# Reshaping a nanobody against a bacterial DUF3291 protein

A helix-borne tryptophan, with its broad indole ring and hydrogen-bonding NH, is the most distinctive residue of this site on a bacterial DUF3291 domain-containing protein. Around it lie nonpolar side chains and a few basic ones. All structures and binding outcomes described here come from computation, not measurement.

Target sequence: MPVVSVTRLRLRSAWFLPAFLFHAIRSQLQSKRAAGNISTQVLNDANLAFWTLTVWRDKDAMRAYMISGAHKTAMPKLMAWCDEAAMADWTQDHPAPPSWADAHKRLIAEGRRSKVRQPSRRQLDFVIPPPRA

Starting nanobody: QVQLVEYGGGSVQAGGYLRLSCVASGSISSESPMGWYRQAPGKERELVASILSIGFTLYADSVKGRFTISRDNAKNTVYLQMNSLKPEDTAVYYCAASPDFDPDKIYWGQGTQVTVSS

Structure prediction before any mutation:
Amino acid sequence: MPVVSVTRLRLRSAWFLPAFLFHAIRSQLQSKRAAGNISTQVLNDANLAFWTLTVWRDKDAMRAYMISGAHKTAMPKLMAWCDEAAMADWTQDHPAPPSWADAHKRLIAEGRRSKVRQPSRRQLDFVIPPPRA
Amino acid sequence: QVQLVEYGGGSVQAGGYLRLSCVASGSISSESPMGWYRQAPGKERELVASILSIGFTLYADSVKGRFTISRDNAKNTVYLQMNSLKPEDTAVYYCAASPDFDPDKIYWGQGTQVTVSS
Repeated sequence: MPVVSVTRLRLRSAWFLPAFLFHAIRSQLQSKRAAGNISTQVLNDANLAFWTLTVWRDKDAMRAYMISGAHKTAMPKLMAWCDEAAMADWTQDHPAPPSWADAHKRLIAEGRRSKVRQPSRRQLDFVIPPPRA
Repeated sequence: QVQLVEYGGGSVQAGGYLRLSCVASGSISSESPMGWYRQAPGKERELVASILSIGFTLYADSVKGRFTISRDNAKNTVYLQMNSLKPEDTAVYYCAASPDFDPDKIYWGQGTQVTVSS
């Protein structure tokens, strides 16, 4: 069963954007090369927010990507640089990626917050603005 | 510790150009940014441009297409080429650097005045 993963990250300062983009590009390349990856899409949203949407053949493929390589190396930095971080994953019966609007709805309904160093008020209240794509 | 010294500020007519430089003493990670902030009278300090030693850049929307940031890694120096200057670019320009990934530590230069007259 294909698995979809959506992640939204917001940087607490534009100062770290070049460093964030360096790691984001490496993580995106890692996911596209990873065994079992079906698709990888990213969205540069307003207000220093960034979305990643990946589709995987199964949950094991997604997990192997998340716990290794550039993605694993970036995570501690992302938790320090971001004031908002949330993710959701779910299974579906087809490999097609959902729309960003549908991914946002899933994130609101089923998502969980990552532990960021200095959370914003929206992070504390689990308020996730819709993507502007 | 990192110390930053700015050069190249001054007064210029609108439509003119200036080139700022900032020399850093101390170690800066290749993945950590250097760049420029500015502060106009009565306004908050705002990011103008930043760059990694590996060449990734960021520009504020208000300066895109007019300003260019570049970096000479051998000299540990960052440059800001400011073209098509406008009176609203008048500010004190501060060099900034984060020598590691600590988001709570940004080192600042003393600032250099840029004045653009009509």

Residues are numbered sequentially along each chain, not by an antibody scheme. Every substitution is made in the binder, on the best design so far, and judged against that design.

## Trial 1: Ala97 to Leu

Ala97 to Leu, in CDR3, is predicted to be deleterious. Neither the starting nanobody nor this variant can be placed reliably on the target, so contacts cannot explain the result. Alanine stays.

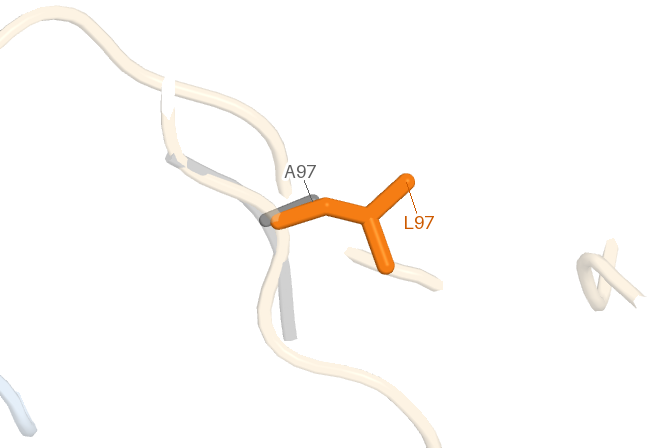
Ala97 to Leu, with the old binder laid onto the new pose, the old side chain gray and the new one orange; target residues, blue elsewhere, are too distant to appear. These views use one predicted model apiece and draw its polar contacts as dashes; a bond that most other predictions lack is treated as absent in the text.

## Trial 2: Ile54 to Leu and Phe101 to Tyr

Together, Ile54 to Leu in CDR2 and Phe101 to Tyr in CDR3 are expected to hurt. One moves a side-chain branch and the other adds a hydroxyl. The binding geometry remains uncertain and their effects cannot be separated. Both are dropped.

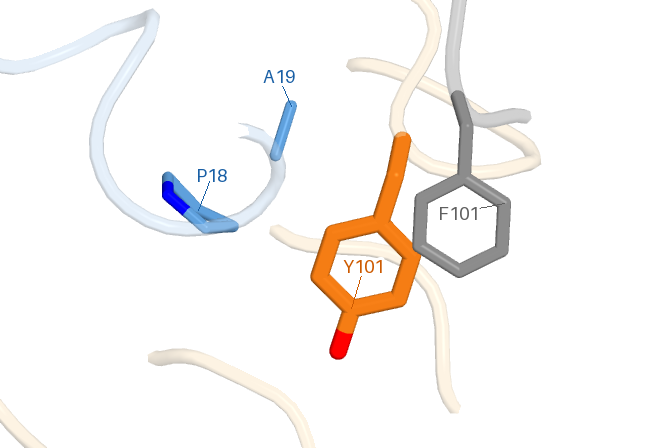
Phe101 to Tyr near target Pro18 and Ala19, with the old binder laid onto the new pose.

## Trial 3: Ala97 to Leu and Phe101 to Tyr

Pairing Ala97 to Leu with Phe101 to Tyr is predicted to be deleterious. There are no dependable contacts to read, but the tyrosine evidently does not rescue the leucine. CDR3 remains as it was.

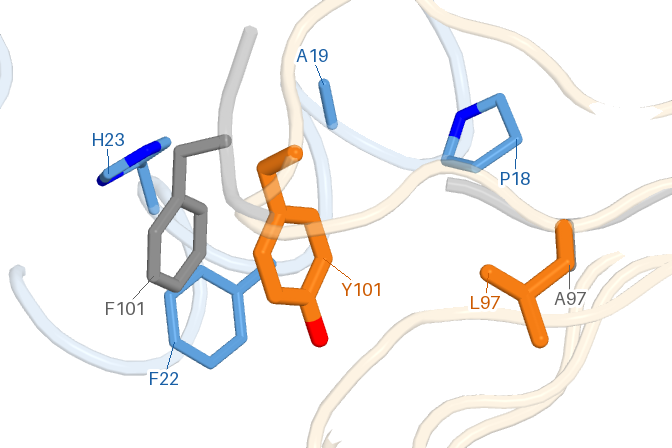
Ala97 to Leu and Phe101 to Tyr with target Pro18, Ala19, Phe22 and His23, the old binder overlaid on the new pose.

## Trial 4: Gly35 to Leu

In CDR1, Gly35 to Leu is expected to hurt. Leucine adds bulk where there was no side chain, though crowding is only a guess without a settled complex. Glycine is retained.

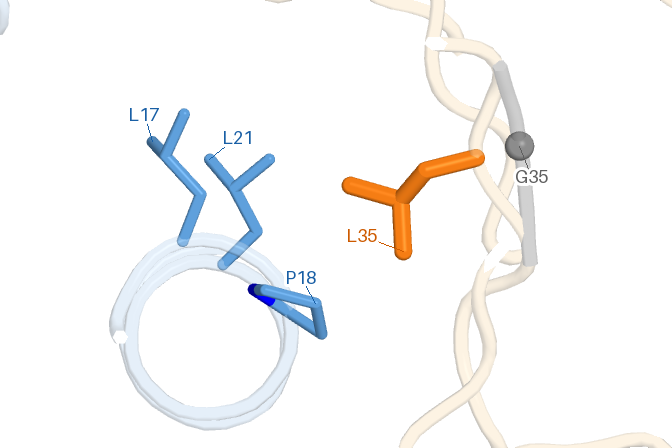
Gly35 to Leu with target Leu17, Pro18 and Leu21, the old binder overlaid on the new pose.

## Trial 5: Ile54 to Tyr

Ile54 to Tyr is predicted to be deleterious. An aromatic ring at this CDR2 position leaves the docking unresolved, with no contacts to account for the loss. It is discarded.

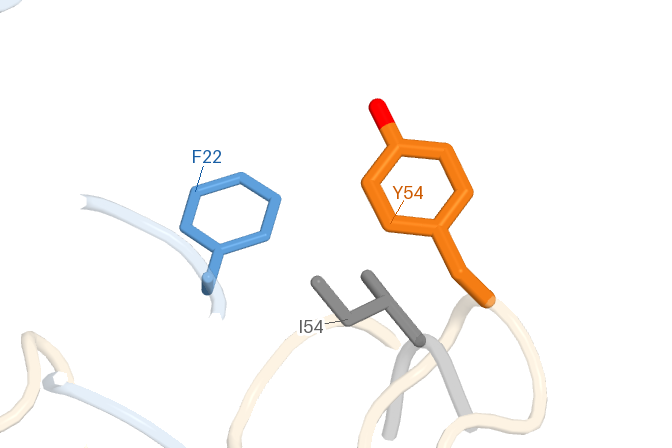
Ile54 to Tyr near target Phe22.

## Trial 6: Ser50 to Leu

The CDR2 substitution Ser50 to Leu is expected to hurt. It trades a small hydrogen-bonding group for a larger hydrocarbon. Either size or lost polarity could matter, but the placement is too uncertain to tell. Serine stays.

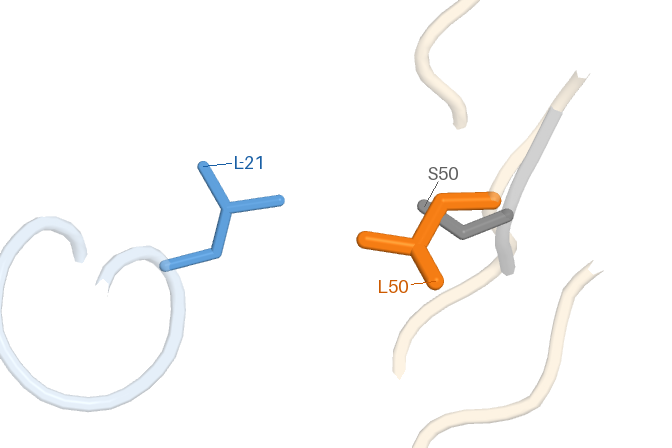
Ser50 to Leu near target Leu21, with the old binder laid onto the new pose.

## Trial 7: Leu52 to Phe and Thr57 to Val

Leu52 to Phe and Thr57 to Val are jointly predicted to be deleterious. CDR2 gains a ring and loses a hydroxyl without finding a clear way to sit on the target. The starting nanobody remains the best design so far.

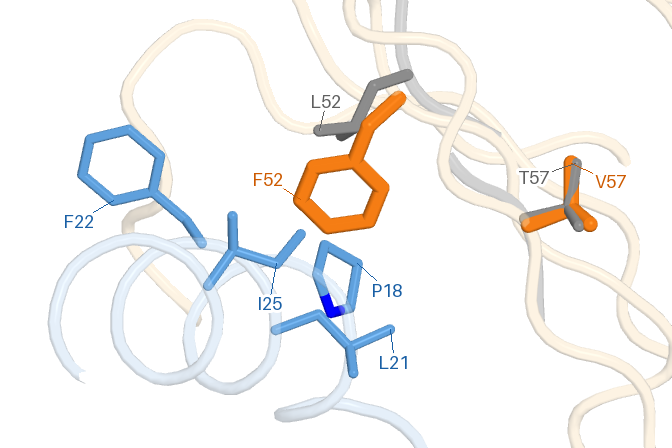
Leu52 to Phe and Thr57 to Val with target Pro18, Leu21, Phe22 and Ile25, the old binder overlaid on the new pose.

## Trial 8: Ile54 to Pro

Ile54 to Pro is predicted to be beneficial. The modelled complex now has readable contacts, yet Pro54 itself makes no consistent one. Proline restricts the backbone, so it may act indirectly, shaping CDR2 so that neighbours such as Phe56 meet the target helix. Pro54 is carried forward.

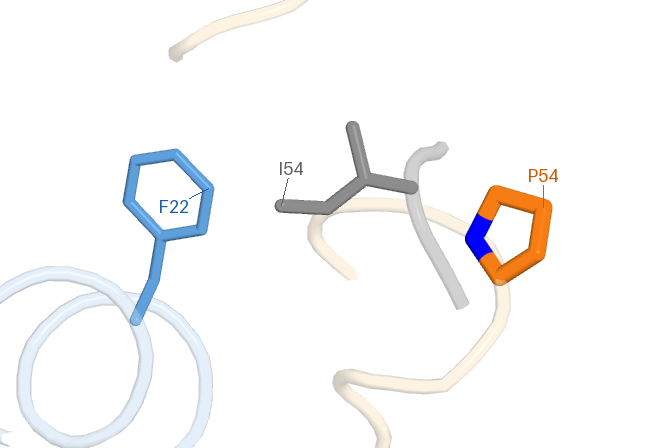
Ile54 to Pro near target Phe22.

## Trial 9: Phe56 to Leu and Thr57 to Leu

Changing Phe56 to Leu and Thr57 to Leu in CDR2 is expected to hurt greatly. Beforehand, Phe56 lies against target Pro18, Leu21, Phe22 and Ile25, while Thr57 only grazes Pro18. Afterwards, the binder has no reliable placement. Losing a broad ring from that nonpolar patch is the likelier cause, although neither substitution is tested alone. Both are rejected.

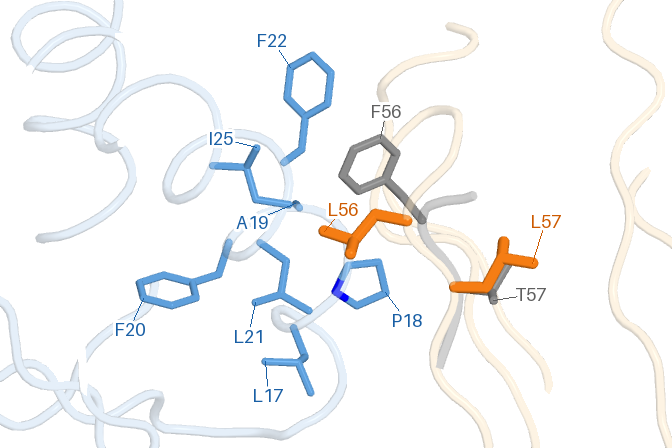
Phe56 to Leu and Thr57 to Leu, laid onto the earlier pose, with target residues including Pro18, Leu21, Phe22 and Ile25.

## Trial 10: Ser98 to Tyr

Ser98 to Tyr, in CDR3, is predicted to be strongly deleterious. The serine lightly brushes target Trp15, whereas the tyrosine variant loses its defined docking. There is probably too little room for another ring beside the indole, and Ser98 stays.

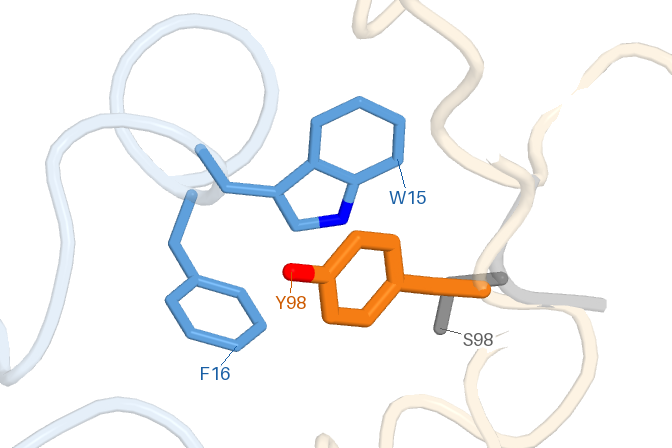
Ser98 to Tyr, laid onto the earlier pose, beside target Trp15 and Phe16.

## Trial 11: Pro33 to Trp

In CDR1, Pro33 to Trp is expected to hurt badly. Proline rests against target Trp15, and with tryptophan in its place the arrangement of the complex becomes uncertain. A nonpolar neighbourhood still has a shape, and the rigid indole may not fit it. The variant is set aside.

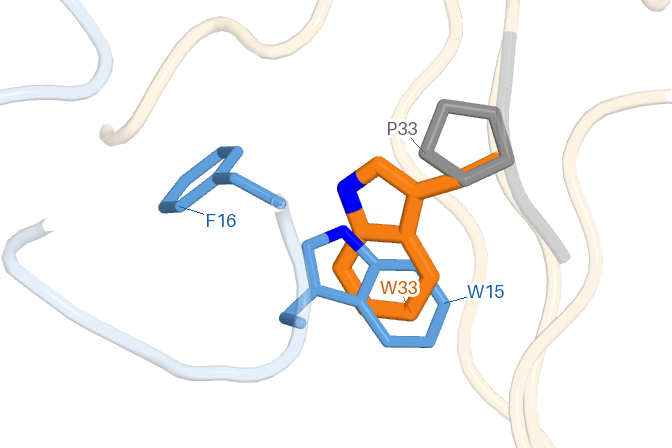
Pro33 to Trp, laid onto the earlier pose, beside target Trp15 and Phe16.

## Trial 12: Leu58 to Tyr and Phe101 to Tyr

Leu58 to Tyr in CDR2, combined with Phe101 to Tyr in CDR3, is predicted to be strongly beneficial. Each keeps its predecessor's partners: Tyr58 covers target Ala14, Leu17 and Pro18, and Tyr101 leans on target Lys77. Elsewhere, binder Ser50 gains a hydrogen bond to the backbone of target Trp15.

A flat ring at position 58 may seat CDR2 better on the helix, but neither substitution can be credited separately. Both are carried forward.

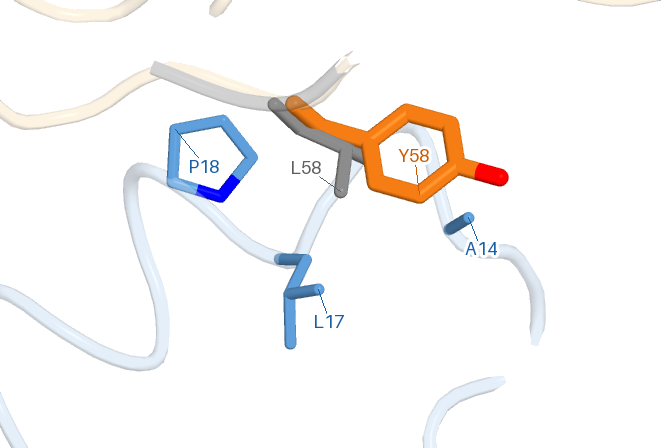
Leu58 to Tyr with target Ala14, Leu17 and Pro18.

## Trial 13: Pro33 to Ile

Pro33 to Ile is expected to help greatly. Where proline meets only target Trp15, isoleucine also reaches Phe16 and Ala19. A medium-sized, branched side chain seems to fill a space that tryptophan overfills.

CDR3 contacts shift too. Binder Asp104 gains a hydrogen bond from its backbone to target Arg12 and settles against target Arg117. Meanwhile, the binder loses the Asp102 salt bridge to target Arg117, the Tyr101 contact with target Lys77 and the Pro103 contact with target Phe16. A substitution can thus be favorable overall while costing good contacts. Ile33 joins the best design so far.

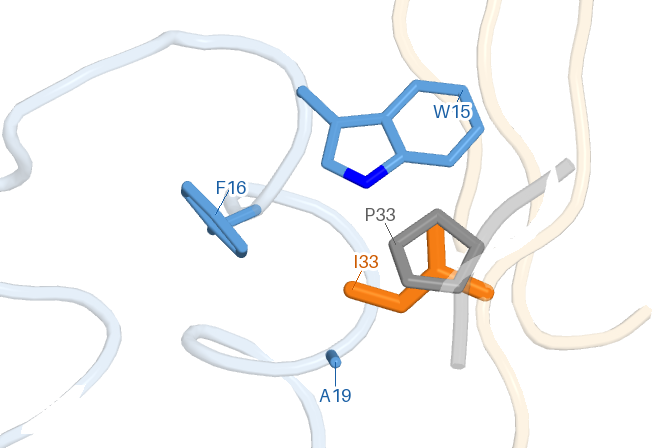
Pro33 to Ile with target Trp15, Phe16 and Ala19.

## Trial 14: Ala97 to Thr

Ala97 to Thr is predicted to be neutral. Both residues make only glancing contact with target Trp15, so the added hydroxyl and methyl appear to find nothing useful to do. Alanine is kept.

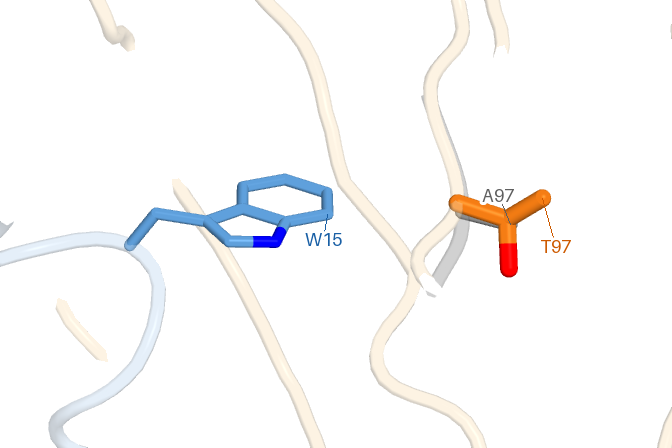
Ala97 to Thr near target Trp15.

## Trial 15: Ser50 to Asn

Ser50 to Asn is expected to hurt. Asparagine preserves the hydrogen bond to the backbone of target Trp15 and the packing against Trp15 and Pro18, but a salt bridge between binder Glu31 and target Lys77 disappears. The local contacts do not explain the decline. Extra bulk may nudge the binder, which would also fit the result for leucine here. Serine remains.

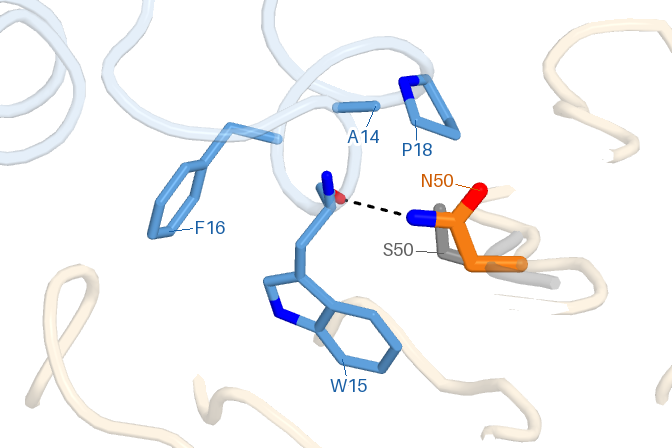
Ser50 to Asn with target Ala14, Trp15, Phe16 and Pro18.

## Trial 16: Gly35 to Glu and Ser98 to Arg

Gly35 to Glu in CDR1 and Ser98 to Arg in CDR3 are together predicted to be strongly deleterious. In the best design so far, Gly35 just skims target Trp15, while Ser98 both touches it and hydrogen-bonds to it. The variant has no trustworthy binding geometry. Long, charged side chains plausibly crowd the indole and are costly to bury, though either substitution could be responsible. Neither is kept.

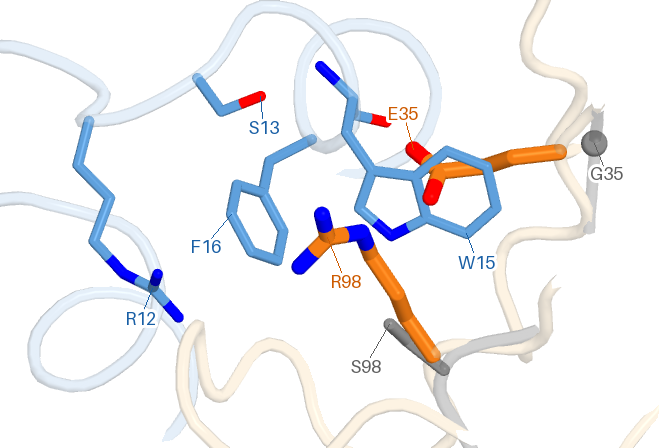
Gly35 to Glu and Ser98 to Arg, laid onto the earlier pose, with target Arg12, Ser13, Trp15 and Phe16.

## The resulting design

The best design overall comes from trial 13 and carries Pro33 to Ile, Ile54 to Pro, Leu58 to Tyr and Phe101 to Tyr. It is predicted to bind far better than the starting nanobody, through a confidently modelled interface.

Final sequence: QVQLVEYGGGSVQAGGYLRLSCVASGSISSESIMGWYRQAPGKERELVASILSPGFTYYADSVKGRFTISRDNAKNTVYLQMNSLKPEDTAVYYCAASPDYDPDKIYWGQGTQVTVSS

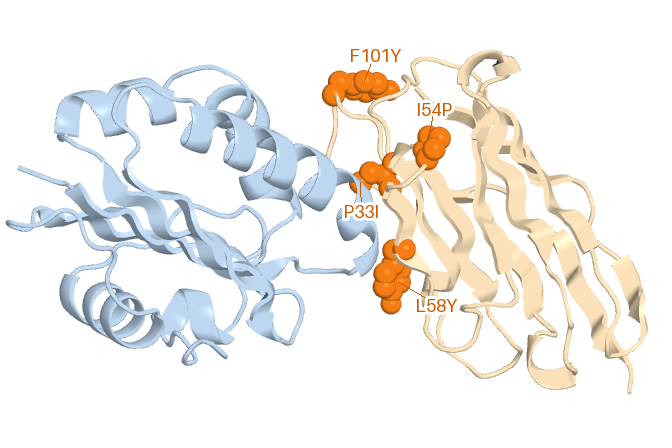
The whole final complex, with the target pale blue, the binder pale orange and the side chains that differ from the start as orange spheres.

## What this target wants from a binder

The predictions favor a close-fitting enclosure for target Trp15. Binder Ile33, Ala96 and Ile106, with framework Tyr37 and Leu47, supply the packing, while the small Ser50 and Ser98 supply hydrogen bonds. At position 33, a medium-sized aliphatic side chain does best among those tried.

Along the rest of the helix, they favor nonpolar and aromatic cover from CDR2. Leu52 meets target Pro18, Ala19 and Phe22; Phe56 spans the patch from target Pro18 to Ile25; and Tyr58 lies over target Ala14, Leu17 and Pro18. Proline is preferred at binder position 54, probably for loop shape.

At the edge, binder Glu31 pairs with target Lys77, Pro103 rests on target Lys77 and Ala80, and Asp104 meets target Arg12, Ala80 and Arg117. These contacts appear more exchangeable than the central ones.

The predictions disfavor larger residues at binder positions 35, 50 and 98, tryptophan at 33, tyrosine at 54, leucine at 97, paired leucines at 56 and 57, and paired charges beside target Trp15. Above all, they favor surrounding that tryptophan while leaving it room.